The target is a bacterial Lin1244/Lin1753-like N-terminal domain-containing protein.

Target sequence: MKNPLVSHRIRSISGSFAFIEHRFLRHGFWANLGHHELLLYFFLILVADRQGLSFYSYDKICSLLAISVDEYILARDSLIKKDLLAFDGTFFQILSLPPEPVRLSQLLQNKEDMEREDPATIHQLIHGETT

Starting binder: QSDYASDEDNIAFLAAEDRIYDAKDNGASDEELQRMIDETYEEFKDKAKPFLKKLEIAKAYIFNN

All structures and effects here are computed, with predicted complexes judged at the binding interface, and none is measured.

The first variant changes Phe51 to Asp in the starting binder, our initial template (the best design so far). This raises a flag for a large predicted affinity loss. Phe51, in the binder's third helix, rests against target Phe55, and with Asp there is no reliable model of the complex. A short, charged side chain is probably a poor partner for that aromatic ring.

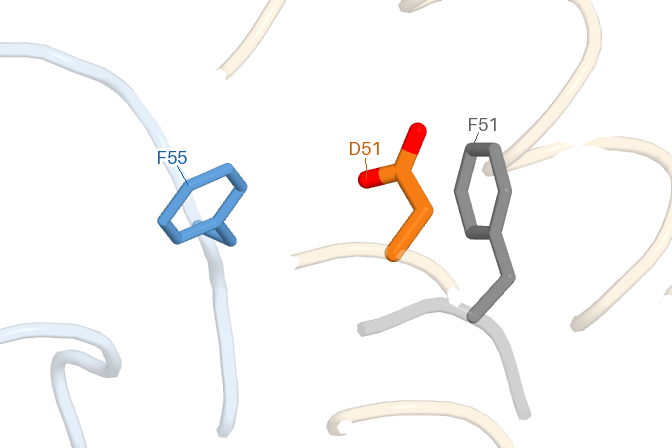
Phe51 to Asp beside target Phe55, with the old side chain in gray, the new one in orange and target residues in blue. These views use one predicted model apiece and draw its polar contacts as dashes; the description keeps to bonds found in a majority of the models.

Introducing Ala5 to His together with Leu14 to Phe greatly impairs predicted binding. Loop position 5 contacts target Phe55 either way. In the first helix, however, Leu14 sits against target Val47 and Asp49, whereas Phe only grazes Ser16, Val47 and Ala48. The salt bridges from binder Asp7 and Asp18 also disappear. The rigid ring may fit poorly, though neither replacement is tested alone.

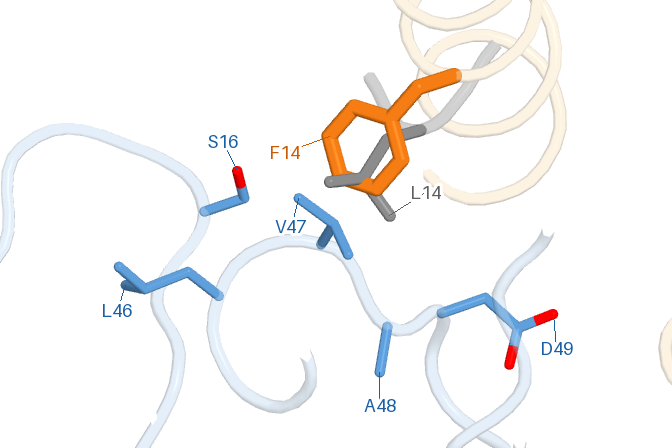
Leu14 to Phe, with target Ser16, Val47, Ala48 and Asp49.

Asp7 to Arg plus Pro50 to Asn, compared with the template, is predicted to reduce affinity sharply. Asp7 pairs with target Lys60, and Pro50 lies against target Phe55 and Phe91. The variant has no dependable docked structure. Either positive charge near the lysine or a polar group between the rings could be responsible.

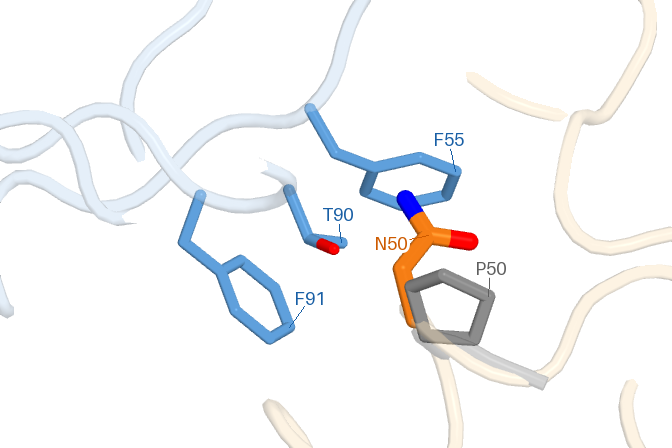
Pro50 to Asn, overlaid on the template's pose, with target Phe55, Thr90 and Phe91.

Glu17 to His gets a flag for a predicted affinity loss. Glu17, in the first helix, sits close to the like-charged target Asp49, and His keeps the contact without that repulsion. Elsewhere, binder Lys54 gains a hydrogen bond to the backbone of target Leu53, while binder Ile57 loses touch with that leucine. These contacts don't clearly explain the loss.

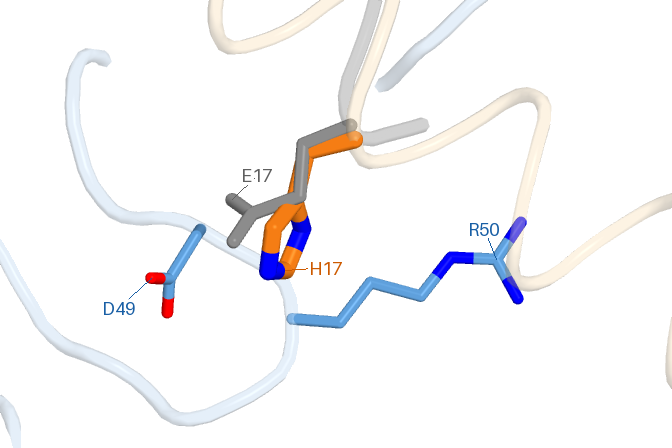
Glu17 to His near target Asp49 and Arg50.

When Asp7 to Tyr and Ile57 to Trp go in together, modelled binding weakens. Tyr7 trades the salt bridge to target Lys60 for packing against Tyr56 and Leu64. In the third helix, Ile57 contacts target Gln51 and Leu53; Trp keeps Leu53, reaches Phe91 and hydrogen-bonds to Gln51 through its backbone. The new contacts look reasonable and leave the decline unexplained.

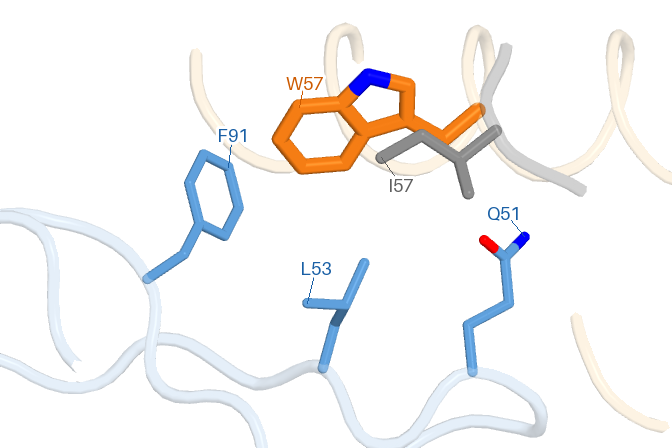
Ile57 to Trp, with target Gln51, Leu53 and Phe91.

Pro50 to Lys is predicted to lower affinity far below the template's. Proline's contacts with target Phe55 and Phe91 give way to a complex that cannot be modelled with confidence. Its compact, nonpolar ring likely suits this aromatic surface better than a flexible, charged chain, and it may also help shape the third helix.

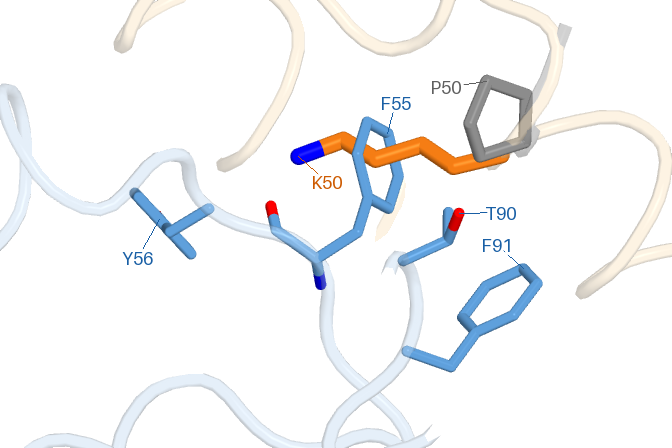
Pro50 to Lys, superimposed on the template's pose, with target Phe55, Tyr56, Thr90 and Phe91.

For Asp7 to His, the flag is a predicted affinity gain. In place of the salt bridge to target Lys60, His7 nestles against Phe43, Tyr56 and Leu64 and hydrogen-bonds to Tyr56. A small ring that can both pack and hydrogen-bond seems to suit this patch, even though binder Asp18 loses its salt bridge to target Arg50. His7 joins the template.

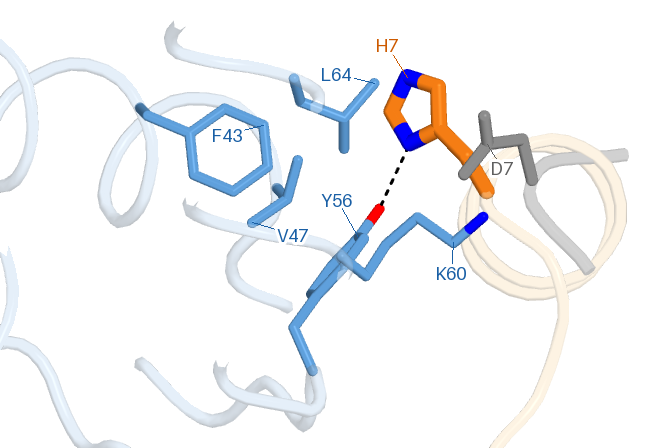
Asp7 to His among target Phe43, Val47, Tyr56, Lys60 and Leu64.

Introducing Tyr21 to Trp improves predicted binding. This first-helix position stays against target Arg50 but gives up its hydrogen bond to Gln51. Binder Ala5 gains a backbone hydrogen bond with target Phe55, and binder Asn10 bonds to target Tyr56 and the Val47 backbone. Meanwhile, His7 leaves target Phe43, and binder Asp22 and Asp25 lose their salt bridges to Arg50. The broader ring may cover the arginine better or reseat the helix. Trp21 is carried forward.

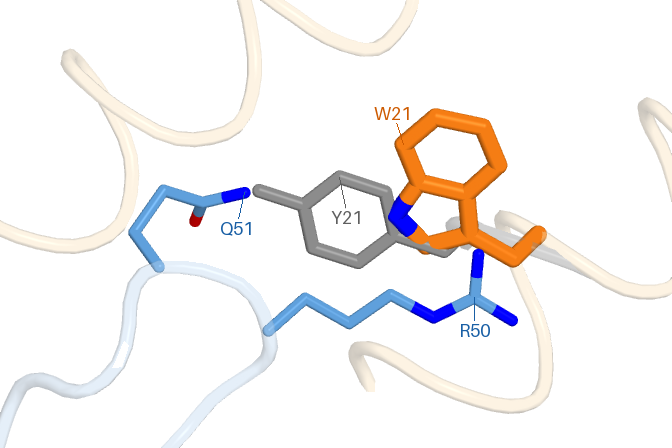
Tyr21 to Trp beside target Arg50 and Gln51.

Glu17 to Asp with Phe51 to Val is expected to cost a great deal of affinity. In this template, Glu17 touches target Asp49 and Arg50 and hydrogen-bonds to the Arg50 backbone, while Phe51 meets target Phe55. The variant yields no trustworthy pose. Both side chains get shorter, so either might fall short of its partner.

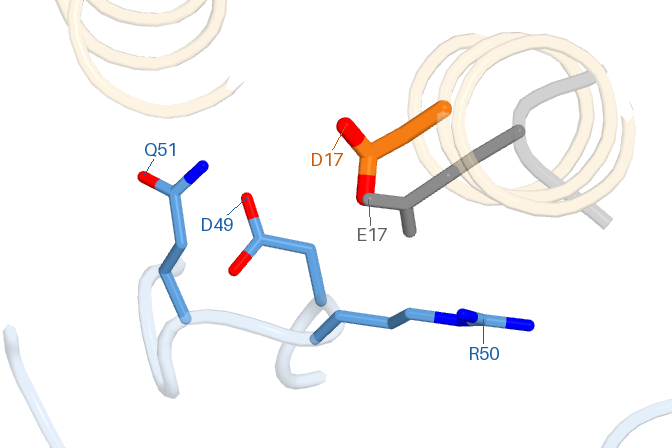
Glu17 to Asp, with target Asp49, Arg50 and Gln51.

Phe51 to Met draws a flag for weaker predicted affinity. Met still reaches target Phe55, but the hydrogen bonds from binder Ala5 and Asn10 vanish. His7 regains target Phe43 and Asp25 regains target Arg50, apparently without making up the difference. Hydrophobic character alone seems insufficient, so the ring's shape may matter.

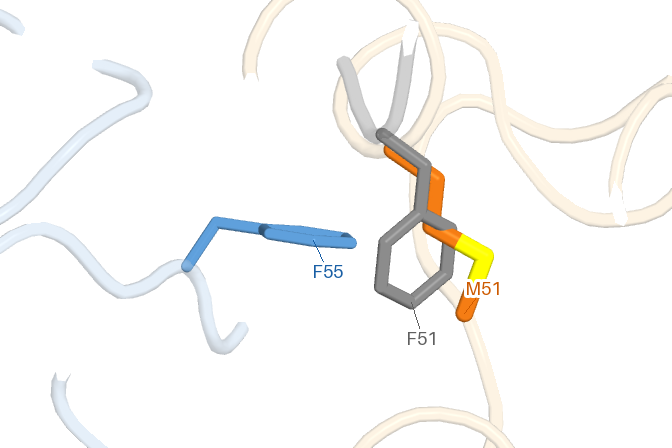
Phe51 to Met next to target Phe55.

Putting Tyr4 to Arg into the binder severely impairs modelled binding. Tyr4, in the N-terminal loop, lies on target Tyr56 and Ser57 and hydrogen-bonds to the Gly89 backbone. Arg exchanges all this for a salt bridge to Asp59. The Ala5 and Asn10 hydrogen bonds go too, although Asn10 finds the backbone of target Phe55. One ion pair is probably poor compensation for a well-seated ring.

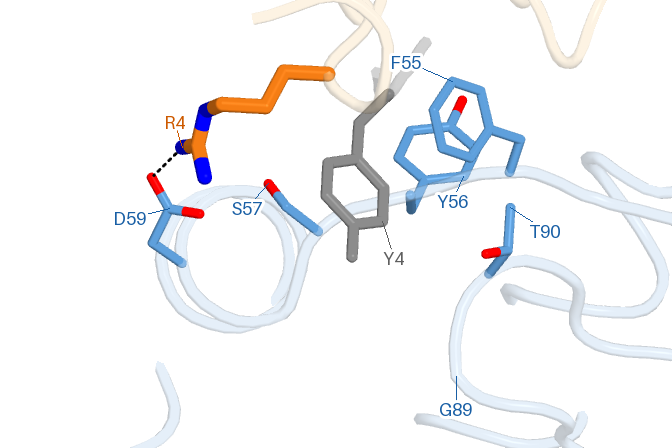
Tyr4 to Arg, with target Tyr56, Ser57, Asp59 and Gly89.

Against the template, Lys54 to Ser is predicted to reduce affinity drastically. Lys54, in the third helix, runs along target Leu53, Phe55 and Phe91 and forms a salt bridge with Asp49. With Ser, the binder's placement becomes uncertain. Ser removes both the charge and the long hydrocarbon stem, so this variant cannot say which matters more.

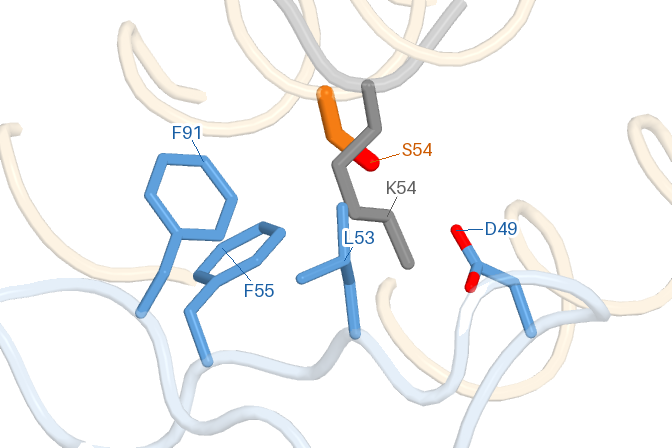
Lys54 to Ser, with target Asp49, Leu53, Phe55 and Phe91.

Tyr4 to Met plus Phe51 to Tyr is flagged for a predicted drop in affinity. Met4 contacts target Phe55, Tyr56 and Ser57 but lacks the hydrogen bond to Gly89. Tyr51 still meets Phe55, while binder Ala5 loses its backbone bond to that residue. The missing hydrogen bonds could explain the drop, but the replacements can't be separated.

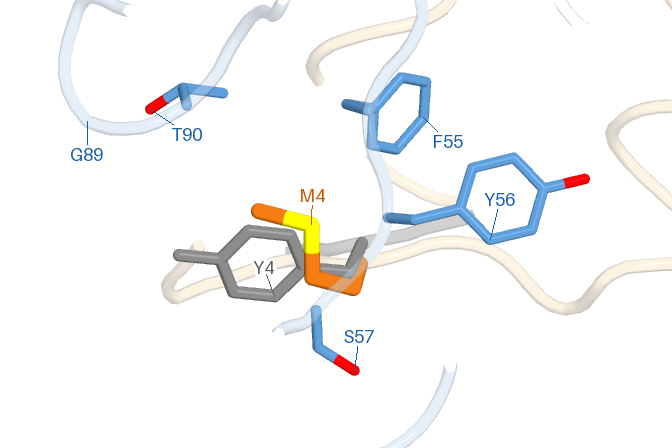
Tyr4 to Met, with target Phe55, Tyr56, Ser57 and Gly89.

Introduced together, Asp18 to Asn and Lys54 to Ile strengthen predicted binding. Asn18, in the first helix, adds a hydrogen bond to the existing contact with target Ser16. Ile54 gives up target Asp49 and Phe55 and settles against Leu53, Ser54 and Phe91. Binder Trp21 now reaches target Gln51, and Asp22 pairs with Arg50 again. The earlier Ala5 and Asn10 hydrogen bonds give way to one from Asn10 to the target's Phe55 backbone.

Neither replacement can take sole credit, but the salt bridge at position 54 is dispensable here. Taken with the Ser variant, this suggests that nonpolar bulk is what counts. Both replacements enter the template.

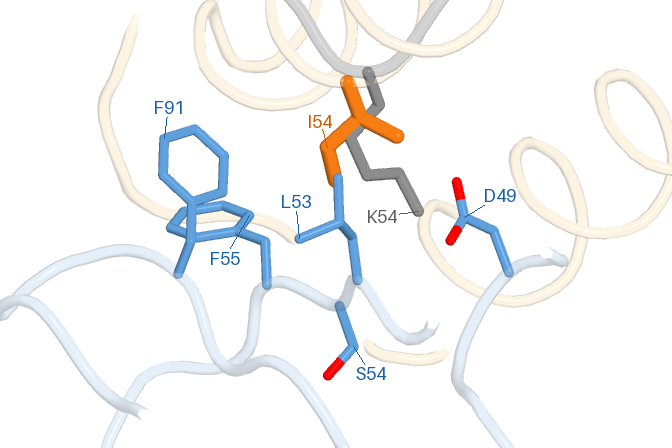
Lys54 to Ile, with target Asp49, Leu53, Ser54 and Phe91.

Lys53 to Arg is predicted to leave affinity about where it is. Both side chains extend from the third helix to lie on target Phe91, and their similar stems probably do the same job. The template keeps Lys53.

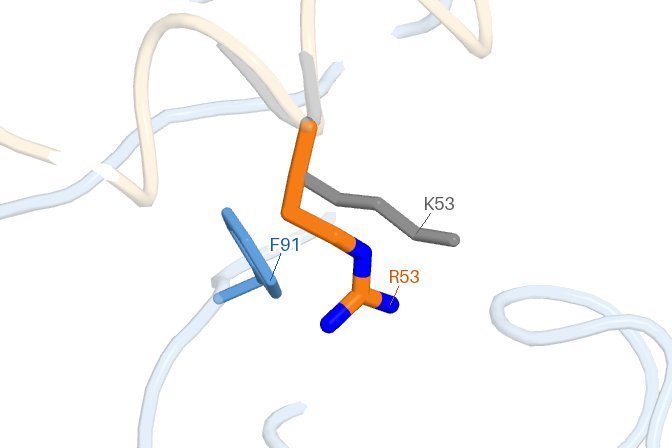
Lys53 to Arg beside target Phe91.

The flag on Trp21 to Phe with Pro50 to Lys is a predicted affinity loss. Phe21 retains target Arg50 and Gln51, and Lys50 retains Phe55, Thr90 and Phe91, so in this background lysine is at least accommodated. Contacts around target Phe55 reshuffle: binder Tyr4 and Ala48 gain it, Ala5 loses it, and Asn10 loses its hydrogen bond. The smaller ring, the loss of proline or both may contribute.

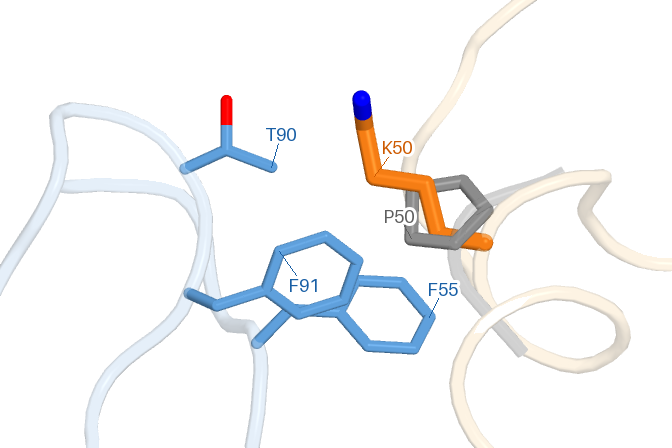
Pro50 to Lys, with target Phe55, Thr90 and Phe91.

Introducing Trp21 to Phe with Ala58 to Leu impairs predicted binding. Phe21 stays on target Arg50 and hydrogen-bonds to it through its backbone, but loses Gln51. Position 58, in the third helix, only brushes Gln51 with either side chain. Binder Ala48, Phe51 and Ile54 pick up target Phe55, while Ile54 leaves Ser54 and Asn10 again loses its hydrogen bond. Both Phe21 variants decline, which hints at a preference for Trp without isolating it.

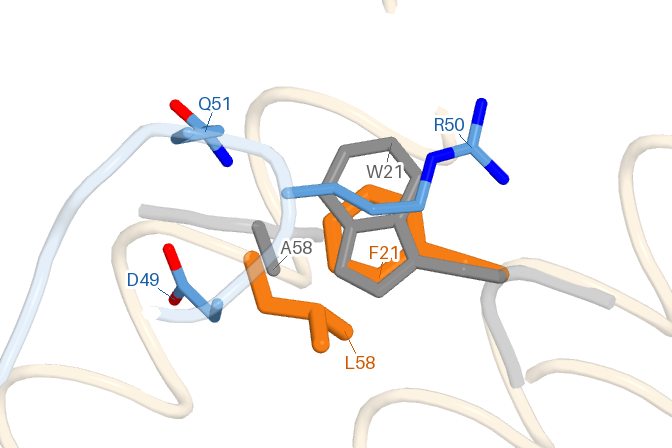
Trp21 to Phe and Ala58 to Leu, with target Asp49, Arg50 and Gln51.

The best design overall carries Asp7 to His, Asp18 to Asn, Tyr21 to Trp and Lys54 to Ile. Its interface is modelled with confidence, and it is predicted to bind far better than the starting binder.

Final binder: QSDYASHEDNIAFLAAENRIWDAKDNGASDEELQRMIDETYEEFKDKAKPFLKILEIAKAYIFNN

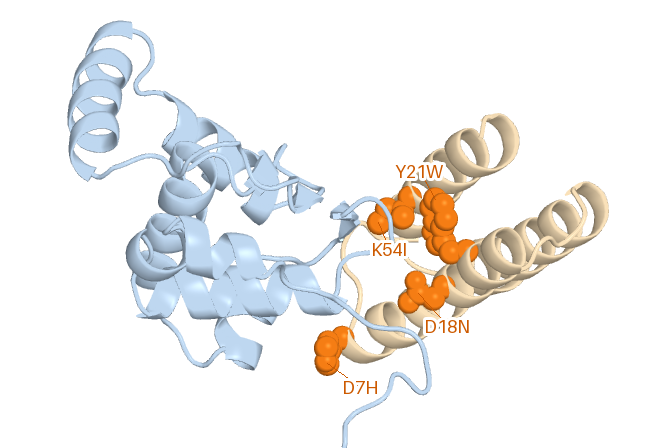
The whole final complex, with the target in pale blue, the binder in pale orange and side chains that differ from the start as orange spheres.

The predictions favor a binder that covers the target's Leu53, Phe55 and Phe91 with nonpolar surface: Pro at binder position 50, Ile at 54 and 57, and the stem of Lys or Arg at 53. They also favor keeping Phe51, although its direct contact with Phe55 comes and goes between models.

Around target Tyr56 and Ser57, they favor side chains that both pack and hydrogen-bond, namely Tyr4, His7 and Asn10. Further along the first helix, the preferred arrangement is Leu14 against target Val47, Asn18 at target Ser16, and Trp21 on target Arg50, with Asp22 and Asp25 supplying salt bridges to that arginine.

The predictions argue against charge at binder positions 50 and 51, a small polar residue at 54, and trading Tyr4 for an ion pair. They also advise caution with Glu17: it sits beside a like charge, yet neither variant that replaces it does better.